Target, a transcriptional repressor of NAD biosynthesis from Bacillota: MIKIKTKQRREKLLQRLKKSQKALIGSQLAEEFGVSRQVIVQDIALLRAQGEKIVATSQGYFYEENLGMPTVKASIACRHDDQEELKDELLTVVNYGGRIIDVKVEHPIYGELCGNLMISSVEDVENFVHNYHQNEAALLSKLTDGVHLHTIEAVNEQVLEKIKDELDEKGYLLEE

Starting minibinder: MSERAIRRLQREFPRYFEEVMEEIRELPPEERNTVIQADEDAGVLFIVRDGRLFDVIGVDEDGEVFNVLPLFLL

Modelled complex:
Amino acid sequence: MIKIKTKQRREKLLQRLKKSQKALIGSQLAEEFGVSRQVIVQDIALLRAQGEKIVATSQGYFYEENLGMPTVKASIACRHDDQEELKDELLTVVNYGGRIIDVKVEHPIYGELCGNLMISSVEDVENFVHNYHQNEAALLSKLTDGVHLHTIEAVNEQVLEKIKDELDEKGYLLEE
Amino acid sequence: MSERAIRRLQREFPRYFEEVMEEIRELPPEERNTVIQADEDAGVLFIVRDGRLFDVIGVDEDGEVFNVLPLFLL
Repeated sequence: MIKIKTKQRREKLLQRLKKSQKALIGSQLAEEFGVSRQVIVQDIALLRAQGEKIVATSQGYFYEENLGMPTVKASIACRHDDQEELKDELLTVVNYGGRIIDVKVEHPIYGELCGNLMISSVEDVENFVHNYHQNEAALLSKLTDGVHLHTIEAVNEQVLEKIKDELDEKGYLLEE
Repeated sequence: MSERAIRRLQREFPRYFEEVMEEIRELPPEERNTVIQADEDAGVLFIVRDGRLFDVIGVDEDGEVFNVLPLFLL
């Protein structure tokens, strides 16, 4: 199905993001393009599905190429025994200057499942944990024994190694 | 995101997930990069890349976007 007007809007939205040096707020984009916030969300989702590197943050959307400073990333394997340890794990990362990009779980039926987190502040951790506590069971993780991976991002290797050391001292890292 | 929206999501997500994962398996080669909504009125979007689930995002009644999968993976 071809929606010519919608396709033109998505192309203009993509170009708007590519030219911006700062994050663009979803509500401001909705006003600028004369559509609802939900239409902007759907447009961004489709652009991301098509491979565009658009990052959603608490400050809005931006094109990944337009990030100001380079960062370093690492994949870490974690396990927690309860929700309090989960919260402490996430806080440890953000309190030492990191960002949790995602969570990945190897599911026996569906393969690798990856959930985007983009947790970079104590407030982000608190909001996530609040929503998590209203969920009695992690339906998709029951067959994984609580083992999960995170992609962690930090400004440099020194910060990243400090985060890993703190997680290890608390017993949250799985050694590999 | 409101507590009411989260409770509805938690109740309905297992069905949405199974239905969409089956739909993803049936995608033709030319539609391997797409977005699927399991329910016409649901504010949950499944982002598909290269024929595989890439992300699941939700939109609450106020239009705020949130990441769905971590609530069910952790």

The binder's strands lie against the target helix bearing Val41, Ala45 and Arg48. Its first helix runs past target His130, Asn131 and Tyr110, while its short second helix and tail settle among target Val103, Leu113, Gly115 and Phe128. All structures and binding effects here are computed, and none has been measured.

The first variant is V48W, at a binder strand valine that only grazes target Ala49. Relative to the starting design, it is predicted to bind far worse. No reliable complex emerges, perhaps because such a bulky ring disturbs the packing around the strand. Val48 stays.

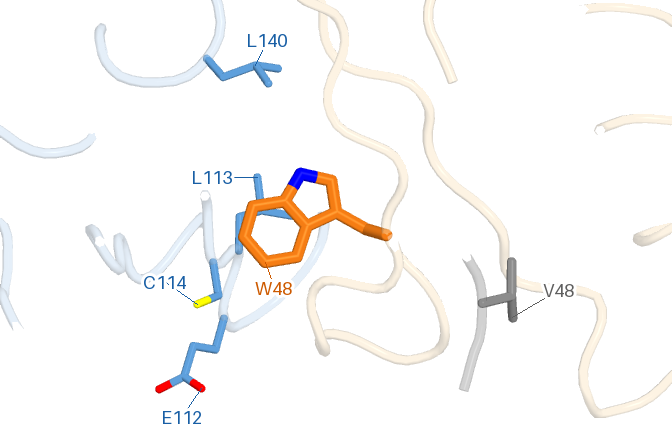
V48W overlaid on the earlier pose near target Leu113, Cys114 and Leu140, with the old side chain gray, the new one orange and target residues blue. In every panel, a dashed line is a polar contact in that particular model; the text follows the consensus of the predictions, so the two can differ.

E3Q changes a first-helix glutamate that hydrogen-bonds to target His130. Per the model, binding moves neither up nor down. Glutamine keeps that bond and adds one to the histidine's backbone, so the charge seems dispensable. The working design keeps Glu3.

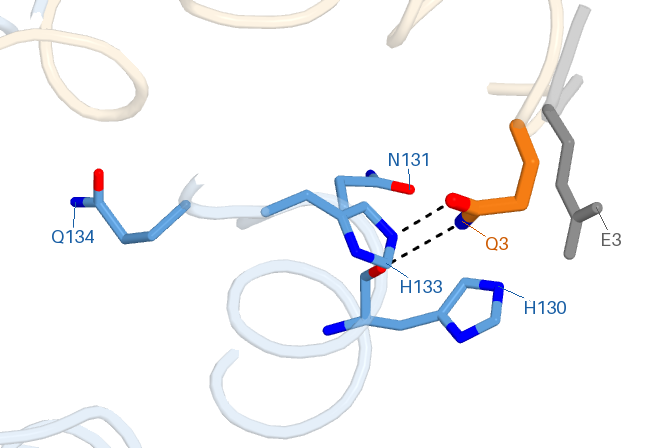
E3Q beside target His130, Asn131, His133 and Gln134.

Further along that helix, F13Q replaces a ring resting on target Leu140. This variant shows sharply reduced predicted binding and is dropped. It has no dependable placement on the target. A polar amide is presumably a poor substitute for the ring's hydrophobic packing, whether against the target or within the binder.

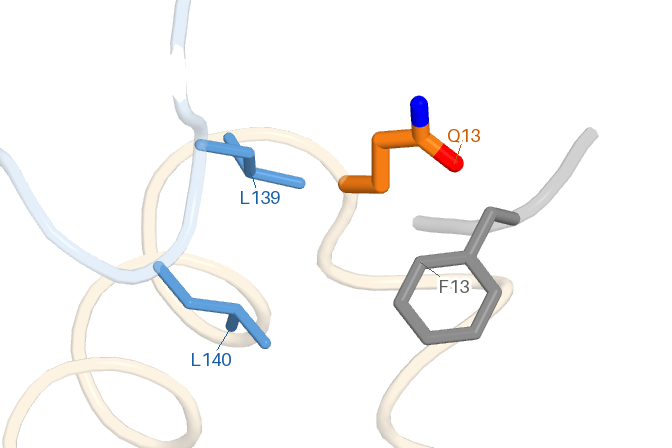
F13Q superimposed on the earlier pose, with target Leu139 and Leu140.

E3N returns to the glutamate bonded to target His130. The mutant is expected to bind less avidly than the working design, so it is set aside. Asparagine, one carbon shorter, hardly reaches the histidine. Taken with the glutamine result, this suggests that length matters more than charge here.

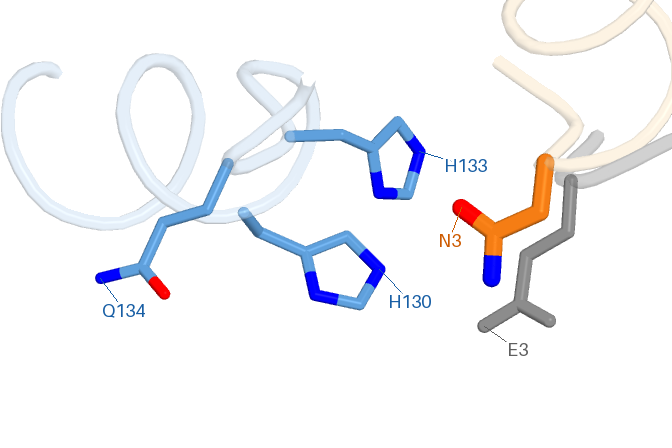
E3N with target His130, His133 and Gln134.

R49E reverses the charge of a strand arginine that lies against target Ala49, close to the likewise positive target Lys53. It is predicted to bind far worse than the working design and is discarded. The model cannot place it with confidence. The contacts don't explain this, since an acid near a lysine would ordinarily look attractive.

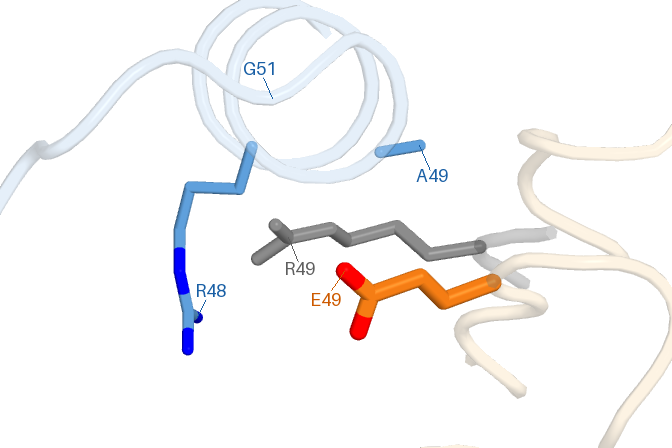
R49E laid over the earlier pose, near target Arg48, Ala49 and Gly51.

I57V trims a strand isoleucine that brushes target Val41, Ala45 and Arg48. Modelled binding stays about level. Valine brushes only Arg48, and binder Leu71 picks up target Tyr132. The missing methyl group apparently contributes little, and Ile57 remains.

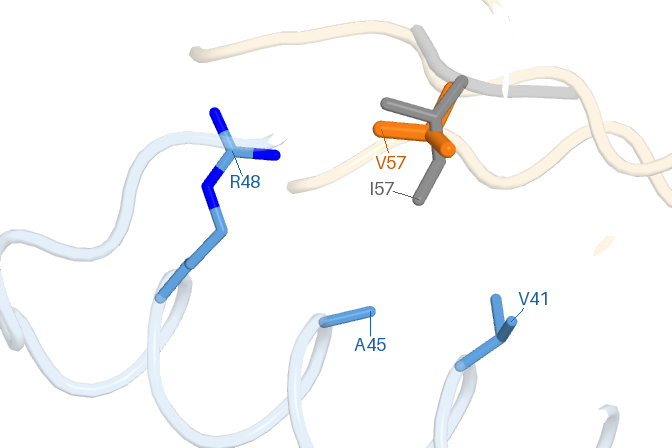
I57V facing target Val41, Ala45 and Arg48.

Q10M swaps a first-helix glutamine that hydrogen-bonds to the backbone of target Asn131. The variant shows improved predicted binding and becomes the working design. Methionine packs against target Asn135. Elsewhere, binder Leu71 gains target Tyr132 and the Leu74 backbone bonds to target His80, while binder Phe72 and Leu74 lose target Leu140 and His150, respectively. A flexible nonpolar chain may suit this spot better than a hydrogen bond that competes with water, though the resettled tail could also contribute.

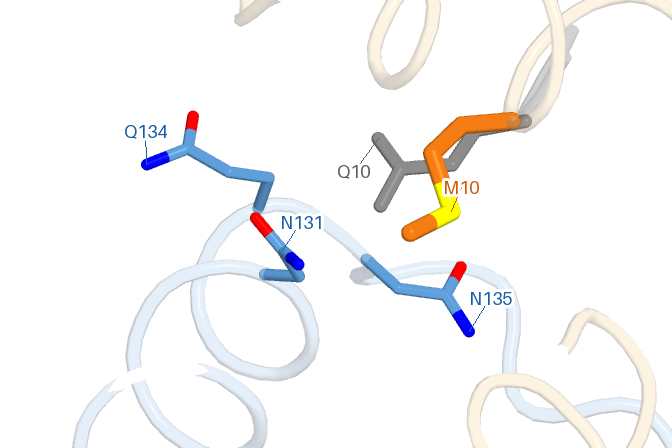
Q10M among target Asn131, Gln134 and Asn135.

P70W/F72L alters the second helix, where Pro70 nestles against target Val103, Gly115, Leu117 and Phe128, and Phe72 now touches target Asn135. The mutant is expected to bind much less avidly, and neither swap is kept. No convincing complex forms. Tryptophan crowding the proline's snug site is a plausible cause, but the two effects can't be separated.

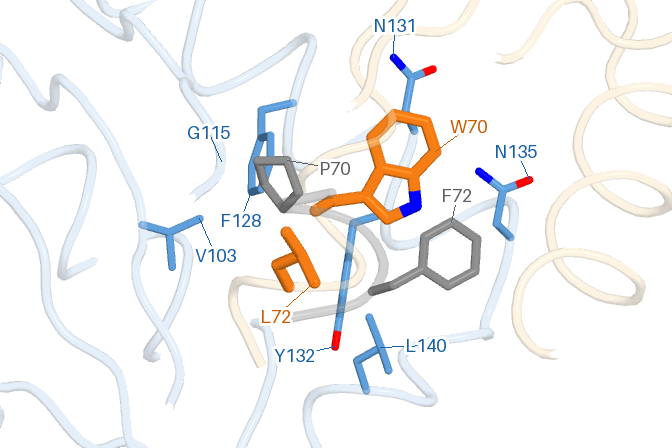
P70W/F72L with target Val103, Gly115, Phe128, Asn135 and Leu140.

F13L revisits Phe13, which has no persistent target contact in the current working design. Relative to that design, the variant is predicted to bind far worse, so Phe13 stays. Leucine makes no lasting contact either, yet binder Asp55 loses its hold on target Asn116, and binder Asn67 loses a hydrogen bond to the backbone of target Leu117. With both glutamine and leucine faring badly, I suspect the aromatic ring supports the binder's own shape.

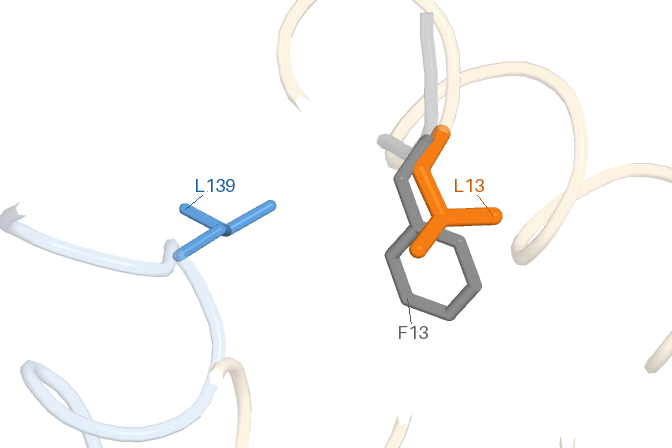
F13L near target Leu139.

I6V shortens a first-helix residue that leans on target Asn131. Per the model, binding is essentially unmoved. Valine leans on target Gln134 instead, apparently an even trade, and the working design keeps Ile6.

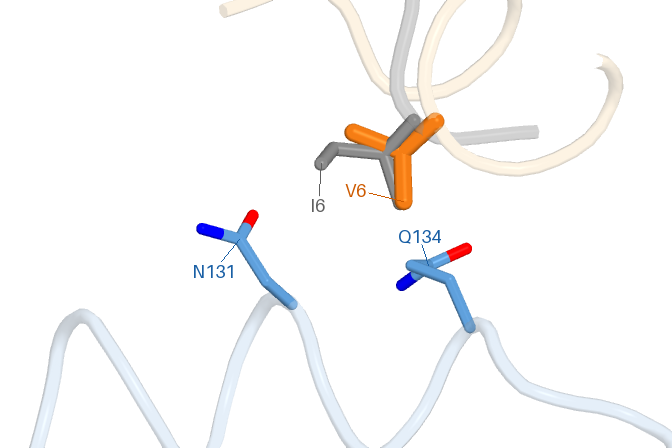
I6V beside target Asn131 and Gln134.

R49Q puts a neutral amide in place of the arginine lying against target Ala49. The variant shows about the same computed binding and isn't adopted. Glutamine hydrogen-bonds to the backbone of target Arg48. A positive charge thus seems optional here, and the earlier trouble with glutamate may stem from its negative charge.

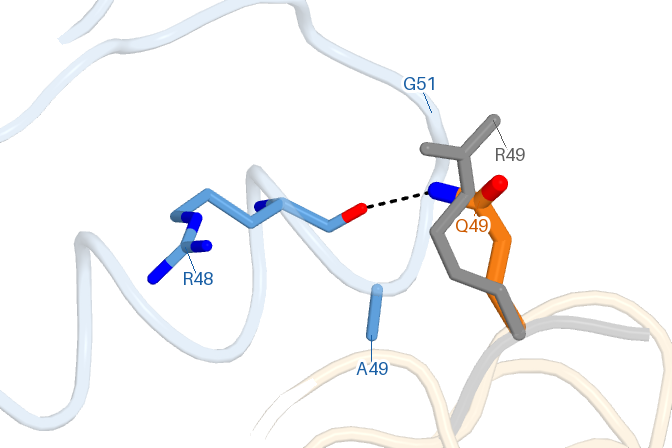
R49Q with target Arg48, Ala49 and Gly51.

L71F enlarges a second-helix leucine that packs against target Phe128, Asn131 and Tyr132 and bonds through its backbone to target Asn135. The mutant is expected to bind about as well as the working design. Phenylalanine keeps all those contacts, while binder Phe72 regains target Leu140 and binder Asp55 stops packing against target Asn116. Either hydrophobic side chain seems to fit, and Leu71 stays.

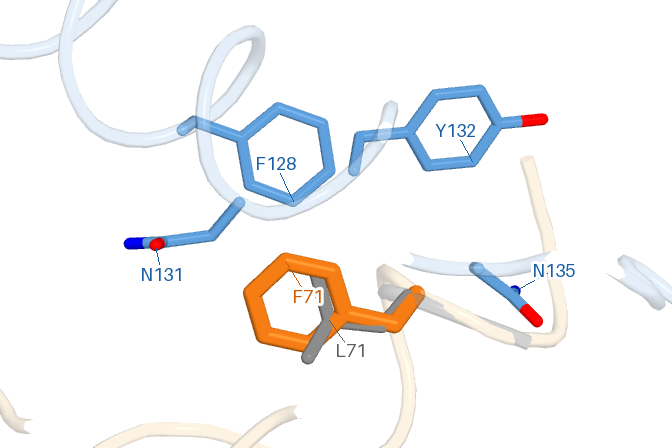
L71F against target Phe128, Asn131, Tyr132 and Asn135.

V68I/P70A pairs two second-helix swaps. Val68 has no consistent target partner, while Pro70 contacts target Val103, Gly115, Leu117 and Phe128. This variant is predicted to bind better, and both swaps enter the working design. Ile68 still has no partner, and Ala70 keeps all of the proline's contacts but Val103. Binder Phe72 gains a backbone-to-backbone hydrogen bond with target Leu140, and binder Glu3 packs against target His130. Binder Asn67 and Leu73 stop packing against target Asn116 and Leu140, respectively. Alanine may let the helix seat more comfortably, or isoleucine may firm up the binder, but neither is tested alone.

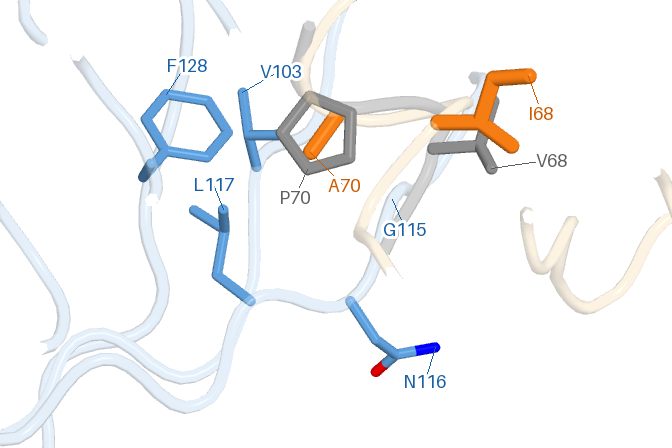
V68I/P70A with target Val103, Gly115, Asn116, Leu117 and Phe128.

F66L changes a ring in the last strand that only skims target Asn131. Modelled binding moves upward, and the swap is carried forward. Leucine packs properly against Asn131, and binder Ile6 and Arg7 now meet target Gln134, although binder Ala70 loses target Phe128. The smaller side chain may let the first helix settle closer to the target.

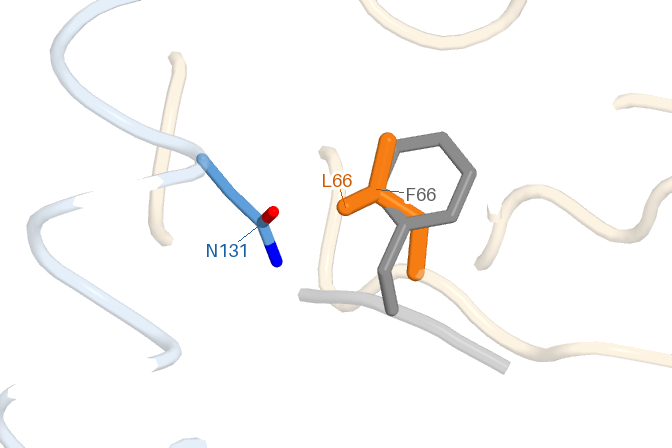
F66L next to target Asn131.

D41A removes a charge from a binder loop residue with no regular target contact. The variant shows roughly unchanged predicted binding. Alanine also has no steady partner, which likely explains the indifference, though binder Leu69 adds a contact with target Cys114. Asp41 stays.

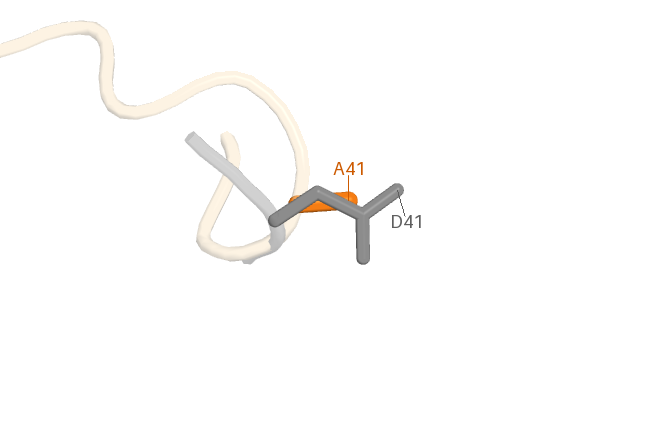
D41A, with no target residue near enough to draw.

E64N/L71R replaces a strand glutamate salt-bridged to target Arg37, along with the leucine packed against target Phe128, Asn131 and Tyr132. The mutant is expected to bind far less avidly and isn't kept. Asn64 has no lasting partner, Arg71 retains only Tyr132, and the binder shifts. Its strands gain contacts with target Val41, Thr57 and Tyr61, while its first helix loses packing against target His130 and Gln134. The broken salt bridge, a charge pushed into an aromatic patch, or both could be responsible.

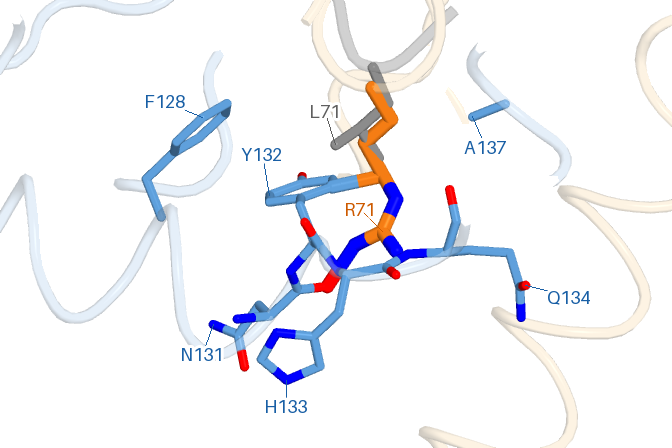
L71R near target Phe128, Asn131, Tyr132 and Gln134.

The best design overall carries Q10M/F66L/V68I/P70A. It is predicted to bind far better than the start, with a confidently modelled interface.

Final sequence: MSERAIRRLMREFPRYFEEVMEEIRELPPEERNTVIQADEDAGVLFIVRDGRLFDVIGVDEDGEVLNILALFLL

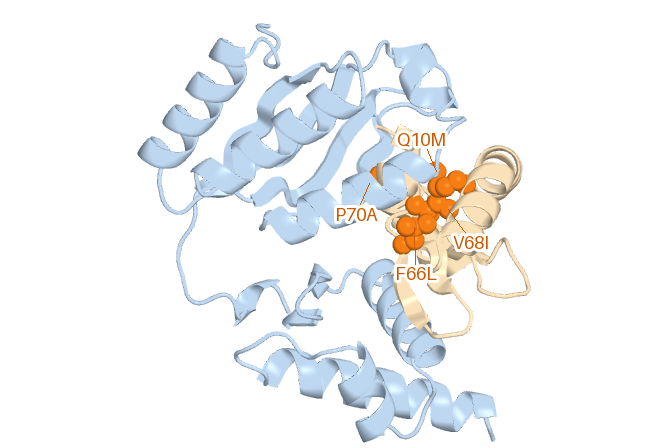
The final complex, with the target pale blue, the binder pale orange and side chains that differ from the start as orange spheres.

For this target, the predictions favor a largely hydrophobic second helix and tail. That means a small residue at binder position 70 against target Gly115 and Leu117 (alanine, tested only with Ile68), and leucine or phenylalanine at 71 against target Phe128 and Tyr132. Binder Leu73 and Leu74, never varied, cover the patch around target Val103.

Along the target's His130 to Asn135 stretch, the model prefers a long polar side chain at binder position 3, isoleucine or valine at 6, methionine at 10 and leucine at 66. The strands supply nonpolar packing against target Val41 and Ala45, plus salt bridges from binder Asp55 to target Arg48 and binder Glu64 to target Arg37.

The predictions argue against shortening position 3 to asparagine, giving up Phe13, or placing tryptophan at 48 or glutamate at 49. They also disfavor P70W/F72L and E64N/L71R, each judged only as a pair.